The target is a bacteriocin immunity protein from Ligilactobacillus equi: MKHEERLAELNNKLGAFYEALDNETAQALVREAYYQINQGSPQANYHAIPQAMQELKRGLGTLSMRRANYLTGQSALLWRELEPYTRQSFLQNIGLARGYFG

The starting binder is a nanobody, with this sequence: EVQLVESGGGLVQPGGSLRLSCAASGGTISDNSVGWFRQAPGKEREFVAAIYSRIDLIAYADSVKGRFTISADNSKNTAYLQMNSLKPEDTAVYYCAKQSNYGRYDWGQGTLVTVSS

In silico complex, binder last:
Amino acid sequence: MKHEERLAELNNKLGAFYEALDNETAQALVREAYYQINQGSPQANYHAIPQAMQELKRGLGTLSMRRANYLTGQSALLWRELEPYTRQSFLQNIGLARGYFG
Amino acid sequence: EVQLVESGGGLVQPGGSLRLSCAASGGTISDNSVGWFRQAPGKEREFVAAIYSRIDLIAYADSVKGRFTISADNSKNTAYLQMNSLKPEDTAVYYCAKQSNYGRYDWGQGTLVTVSS
């Protein structure tokens, strides 16, 4: 229940980010991240979050090499809310990551 | 301590071709955005091409699209820039860059490309 609420919050932020982008390549990156975190069981989806979000971040970084103003206004604000989901420590703090320390 | 070493520059006639290499050590190409930039004498450094090979994402400057091809060989930890149909305005020092953090780059030392009759 808590995990489902947290994933729904992430999904909503991804949807808003998608709508705020003005570039089809950037939107495709968001769509791919959304696909990776929603195609399986709840447990598989939660496990996929750090890698999916890191790939989104790196893809946006690649596009920003070409055009520095890739994120503007609303999309820049929404990215600030999304970027923490790329970090395992943040995901553990909000209950969206499985930690295993042997 | 990431190192990038460019090679493959030289003198070539208009219409000719060169292939530049960017060999990385101390980090992996596949985990990072890698780009080529160039700087002509008296001009600002400008973007040429970039690749994030994990997901096959590629971007080009409009001035080189259709003539240059960026690629990566992850087994050799090397990125390449195939430059075809070279023009005198492509004359520049070409730099390889790896993005280490958002907005932070590690740069190579550069390789000179001269396109002249």

The site is a helical surface, mainly target residues Gln51 to Arg66, with Thr25 and Leu29 alongside. Numbering is sequential along each chain, with no antibody scheme, and all replacements are in the binder. Nothing here is measured: the structures and the effect of each change are computed predictions.

With Q99I and S100Q in CDR3, predicted binding is weaker than for the starting design, which remains the running best. Gln99 rests against target Gly61, while Ser100 only grazes target Arg58. The variant cannot be placed reliably. Branched, nonpolar isoleucine may be a poor substitute for flexible glutamine, but either replacement could be responsible.

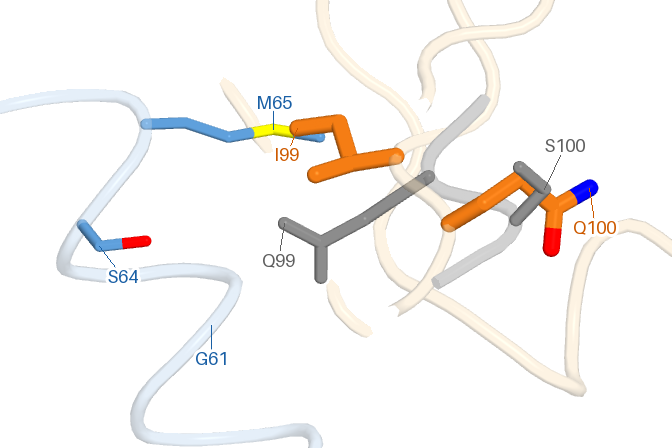
Q99I and S100Q, overlaid on the earlier pose near target Gly61, Ser64 and Met65, with old side chains gray, new ones orange and target residues blue. Each close-up shows one of several predicted models, with close polar atoms joined by dashes; the description keeps to bonds found in a majority of the models.

Our model suggests that D31E and N101D enhance recognition of the target, and both are carried forward. Position 31 in CDR1 just brushes target Arg58 either way. In CDR3, Asn101 has no consistent partner, whereas Asp101 forms a salt bridge with target Lys57. An acid facing this basic patch is the likeliest source of the gain.

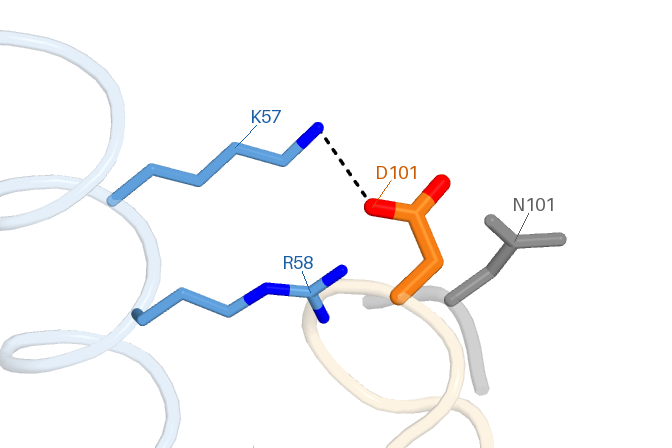
N101D beside target Lys57 and Arg58.

What S33P and R54L do is boost predicted binding, giving a new running best. In CDR1, Ser33 hydrogen-bonds to target Thr62 and the Arg58 backbone; proline gives up those bonds and simply packs against both residues. In CDR2, Leu54 still touches target Glu55 but loses arginine's salt bridge. Binder Tyr102 picks up target Lys57, and binder Leu57 leaves target Leu29. The contacts hardly explain the gain, though proline may stiffen the loop usefully.

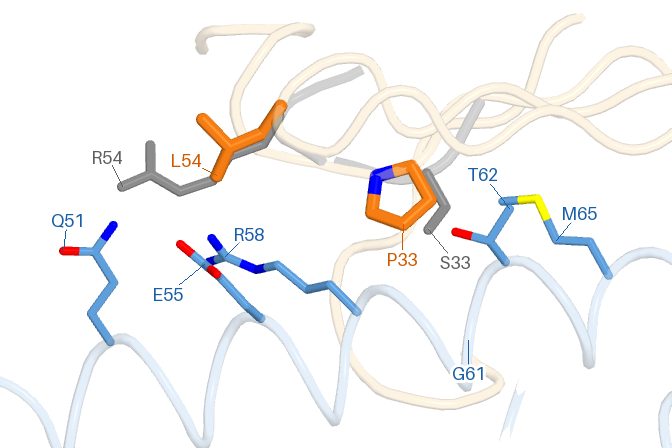
S33P and R54L with target Glu55, Arg58, Thr62 and Met65.

E31Q and Q99K leave computed binding about flat, and neither is kept. Gln31 retains the backbone hydrogen bond that Glu31 now makes to target Arg58. Lys99 keeps target Gly61, adds Met65 and hydrogen-bonds to Ser64. Meanwhile binder Asp101 shifts its salt bridge from target Lys57 to Arg58, and binder Tyr102 loses its packing, so gains and losses may cancel.

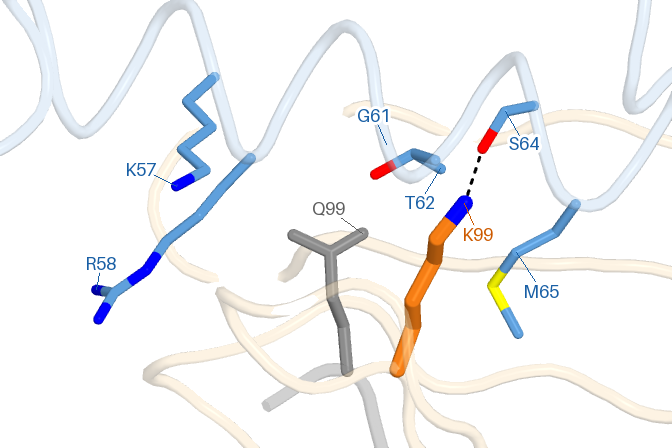
Q99K near target Gly61, Ser64 and Met65.

With N32S, A50S and Q99Y in place, predicted binding is far weaker than for the running best, and no dependable pose emerges. Originally Asn32 hydrogen-bonds to target Arg58, Ala50 packs against target Met65, and Gln99 lies on target Gly61. A shortened side chain, a hydroxyl beside methionine and a bulky ring against the helix are all plausible liabilities.

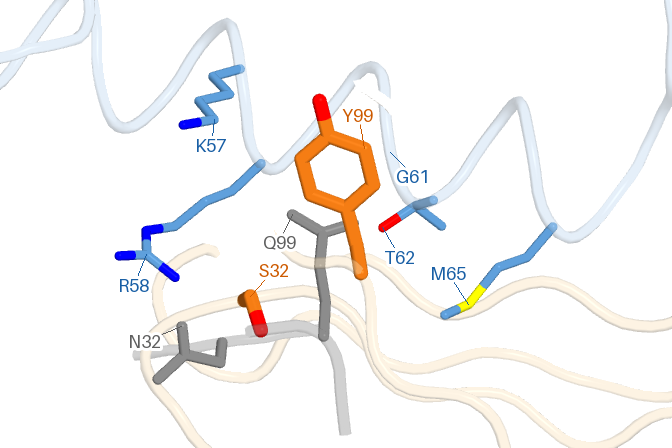
Q99Y and N32S near target Arg58, Gly61 and Met65.

The model suggests that P33L and A50P greatly hinder recognition. Pro33 sits against target Arg58 and Thr62, and Ala50 against target Met65, but the variant's position is uncertain. Leucine may be too large for the first spot, and proline could distort the strand leading into CDR2.

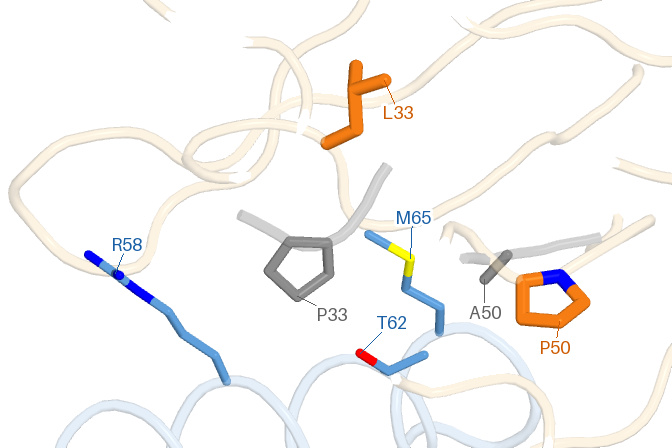
P33L and A50P, overlaid on the earlier pose, with target Arg58, Thr62 and Met65.

What L57G and D101E do is sharply reduce predicted binding, leaving no trustworthy pose. Leu57 in CDR2 covers target Gly59 and Thr62, and glycine removes that hydrophobic cover entirely. Asp101 pairs with target Lys57 but also lies near target Glu83, so a longer acid might pair less well or meet more repulsion.

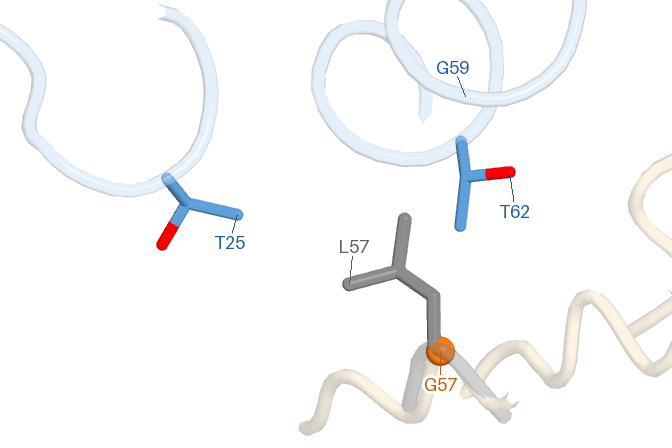
L57G, overlaid on the earlier pose, with target Thr25, Gly59 and Thr62.

N32D and Y105I send computed binding far below the running best. Asn32 hydrogen-bonds to target Arg58, and Tyr105 in CDR3 lies against target Met65. Aspartate looks reasonable beside arginine, while isoleucine lacks the ring's reach and flat face. Without a reliable pose, I cannot separate their effects.

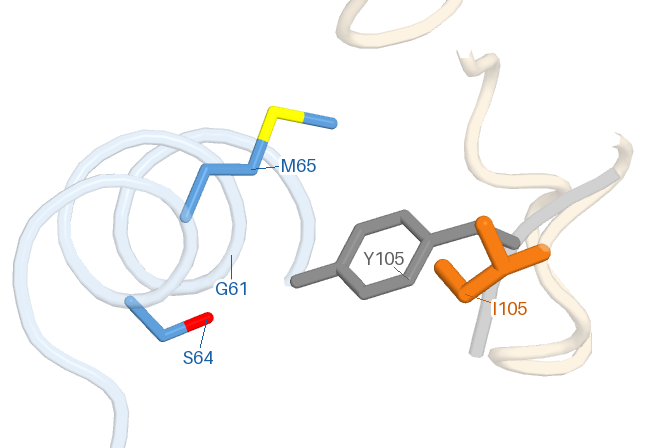
Y105I, overlaid on the earlier pose, with target Gly61, Ser64 and Met65.

With G35E and Y52F, predicted binding is much weaker, and the complex is unresolved. Gly35 lies at the fringe of target Met65, and Tyr52 spans target Arg58, Gly59 and Thr62. Phenylalanine removes only a hydroxyl, so I suspect more the burial of a charge near methionine, although the hydroxyl could matter too.

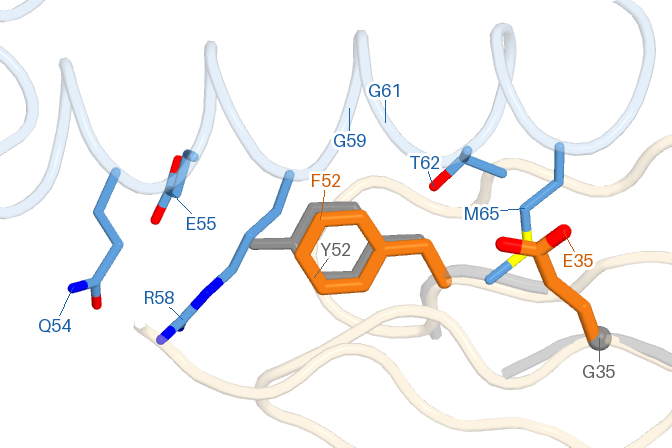
Y52F and G35E, overlaid on the earlier pose, with target Glu55, Arg58, Thr62 and Met65.

Our model suggests that V34M, L54R and S100N enhance recognition, and this design becomes the running best. Position 34 still only skims target Met65, and position 100 has no regular contact. The restored Arg54 regains its salt bridge to target Glu55, despite approaching target Arg58. Binder Tyr52 now hydrogen-bonds to Glu55 too, and Gln99 to the target Gly61 backbone, while Asp101 and Tyr102 let go of target Lys57. Better pairing around Glu55 may explain the gain, which would suggest that proline drove the earlier S33P and R54L improvement.

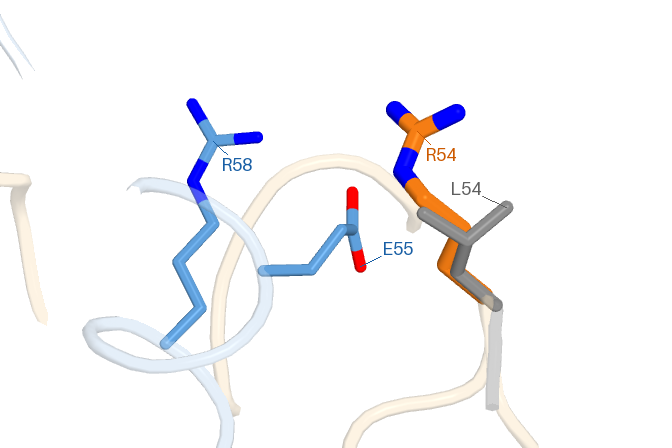
L54R with target Glu55 and Arg58.

What L57Y and A97F do is cut predicted binding drastically, with no credible pose remaining. Leu57 fits against target Gly59 and Thr62, while Ala97 at the base of CDR3 scarcely reaches target Met65. Either new ring could crowd the interface, and Phe97 might also disturb the nanobody's own packing.

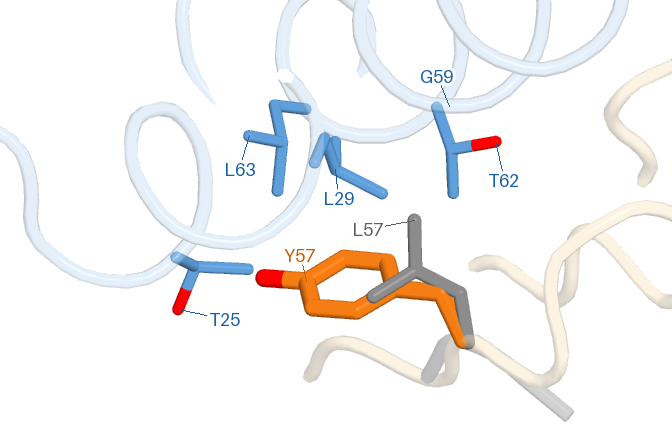
L57Y, overlaid on the earlier pose, with target Leu29, Gly59, Thr62 and Leu63.

Y52H and Q99G put computed binding far down on the running best. Tyr52 hydrogen-bonds to target Glu55 and packs along Arg58 and Thr62; Gln99 hydrogen-bonds to target Ser64 and the Gly61 backbone. The variant has no settled pose. Histidine's shorter reach and glycine's missing side chain probably weaken two anchors at once.

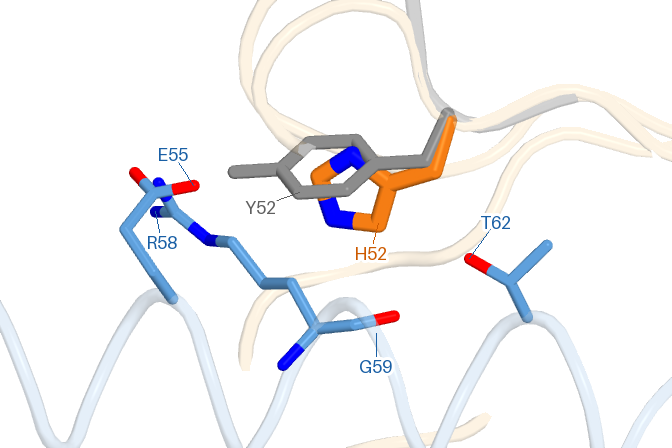
Y52H, overlaid on the earlier pose, with target Glu55, Arg58, Gly59 and Thr62.

With I55V and A59I in CDR2, predicted binding is stronger, and both are kept. Val55 settles against target Leu29 and Glu55, which isoleucine only grazes. Ala59 has no lasting contact here, whereas Ile59 reaches target Thr62, Leu63 and Arg66. Binder Gln99 also gains target Met65. The added packing seems to outweigh losing binder Tyr52's hydrogen bond to Glu55 and binder Asp62's salt bridge to Arg66.

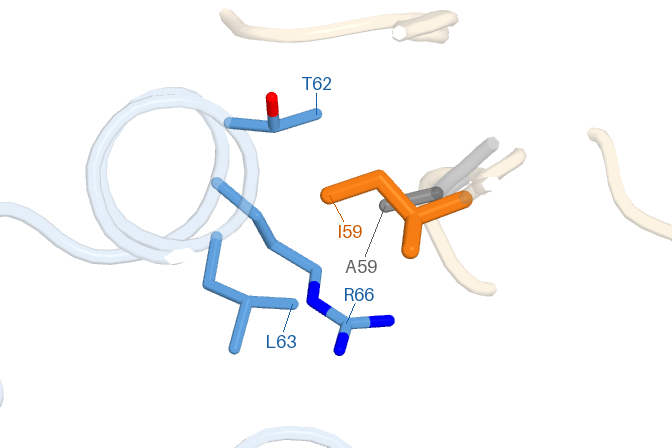
A59I with target Thr62, Leu63 and Arg66.

The model suggests that I59A and Y105S severely hinder recognition, and it cannot place the variant with confidence. Both shrink side chains: Ile59 packs against target Thr62, Leu63 and Arg66, and Tyr105 against target Met65. Since earlier designs tolerate Ala59, losing the tyrosine probably accounts for much of the damage.

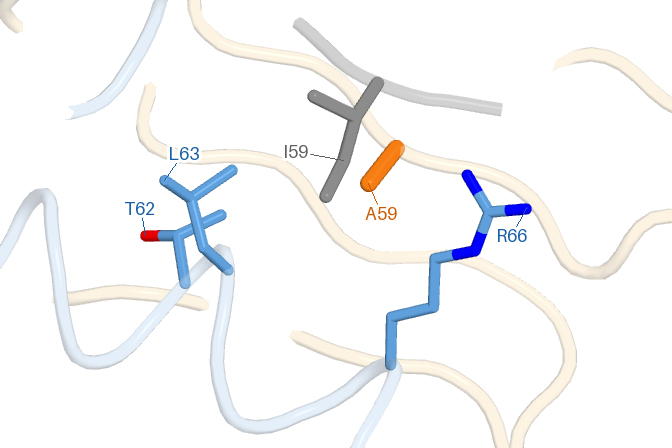
I59A with target Thr62, Leu63 and Arg66.

What E31D and Y105R do is reduce predicted binding. Asp31 preserves the backbone hydrogen bond to target Arg58. Arg105 still packs against target Met65 and adds a hydrogen bond to the Ser64 backbone. However, binder Arg54 loses its salt bridge, Tyr60 its backbone bond to target Arg66, and Gln99 its packing on target Gly61. Arginine's long chain may replace the ring only imperfectly.

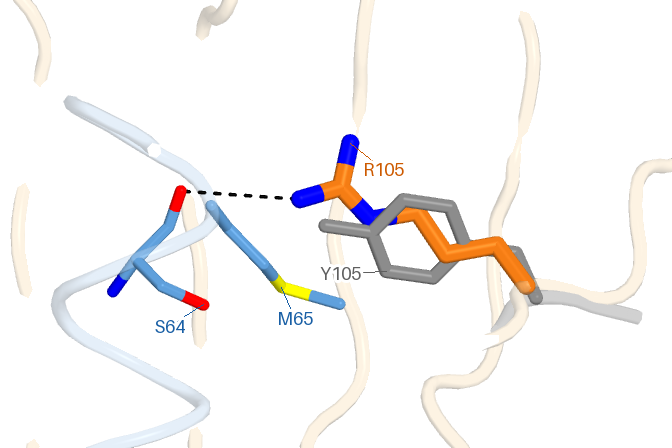
Y105R with target Ser64 and Met65.

E31P and Y52E bring computed binding down against the running best. Pro31 touches target Arg58 but, lacking an amide hydrogen, loses the backbone bond. Glu52 keeps target Arg58 and Thr62 but gives up tyrosine's contacts with Glu55 and Gly59, perhaps partly through repulsion by Glu55. Binder Tyr60 also loses its bond to target Arg66, and Gln99 leaves target Met65.

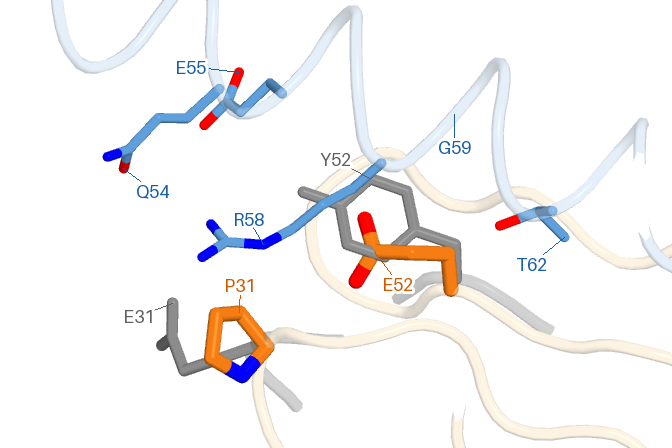
Y52E and E31P with target Glu55, Arg58, Gly59 and Thr62.

The best design overall is the one that adds I55V and A59I. It carries D31E, S33P, V34M, I55V, A59I, S100N and N101D, and is predicted to bind far better than the start, with a confidently modelled interface. Its sequence is: EVQLVESGGGLVQPGGSLRLSCAASGGTISENPMGWFRQAPGKEREFVAAIYSRVDLIIYADSVKGRFTISADNSKNTAYLQMNSLKPEDTAVYYCAKQNDYGRYDWGQGTLVTVSS

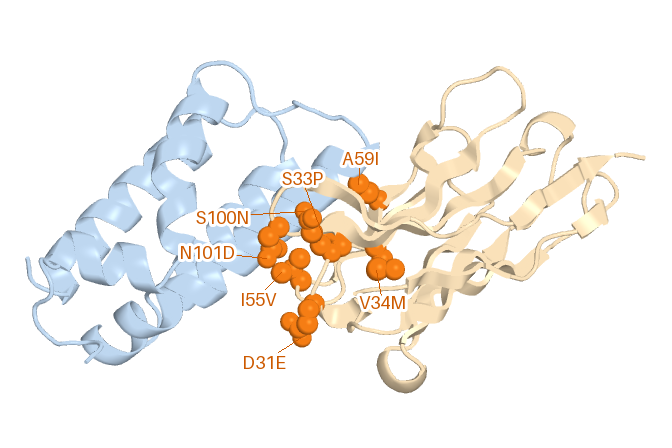
The whole final complex, target pale blue and binder pale orange, with side chains that differ from the start as orange spheres.

The predictions favor close, largely nonpolar packing along this helix. Target Met65 is surrounded by binder Pro33, Ala50, Tyr105 and framework Phe37 and Phe47. Target Gly59 and Thr62 suit the ring of binder Tyr52 and a medium aliphatic side chain at 57, while binder Val55 and Ile59 extend the packing to target Leu29, Leu63 and Arg66. Binder position 99 appears to want a long, flexible polar residue, glutamine or lysine, over target Gly61 and Ser64. At the edges, the model favors binder Arg54 facing target Glu55, Asp101 facing target Lys57 and Arg58, and a backbone at 31 free to hydrogen-bond to Arg58.

The predictions argue against replacing binder Tyr52 or Tyr105, stripping the side chains from 57 or 99, putting bulky rings at 57, 97 or 99, and disturbing Asn32, Gly35 or Ala50. Every design changes several residues together, so these preferences remain inferences about individual positions.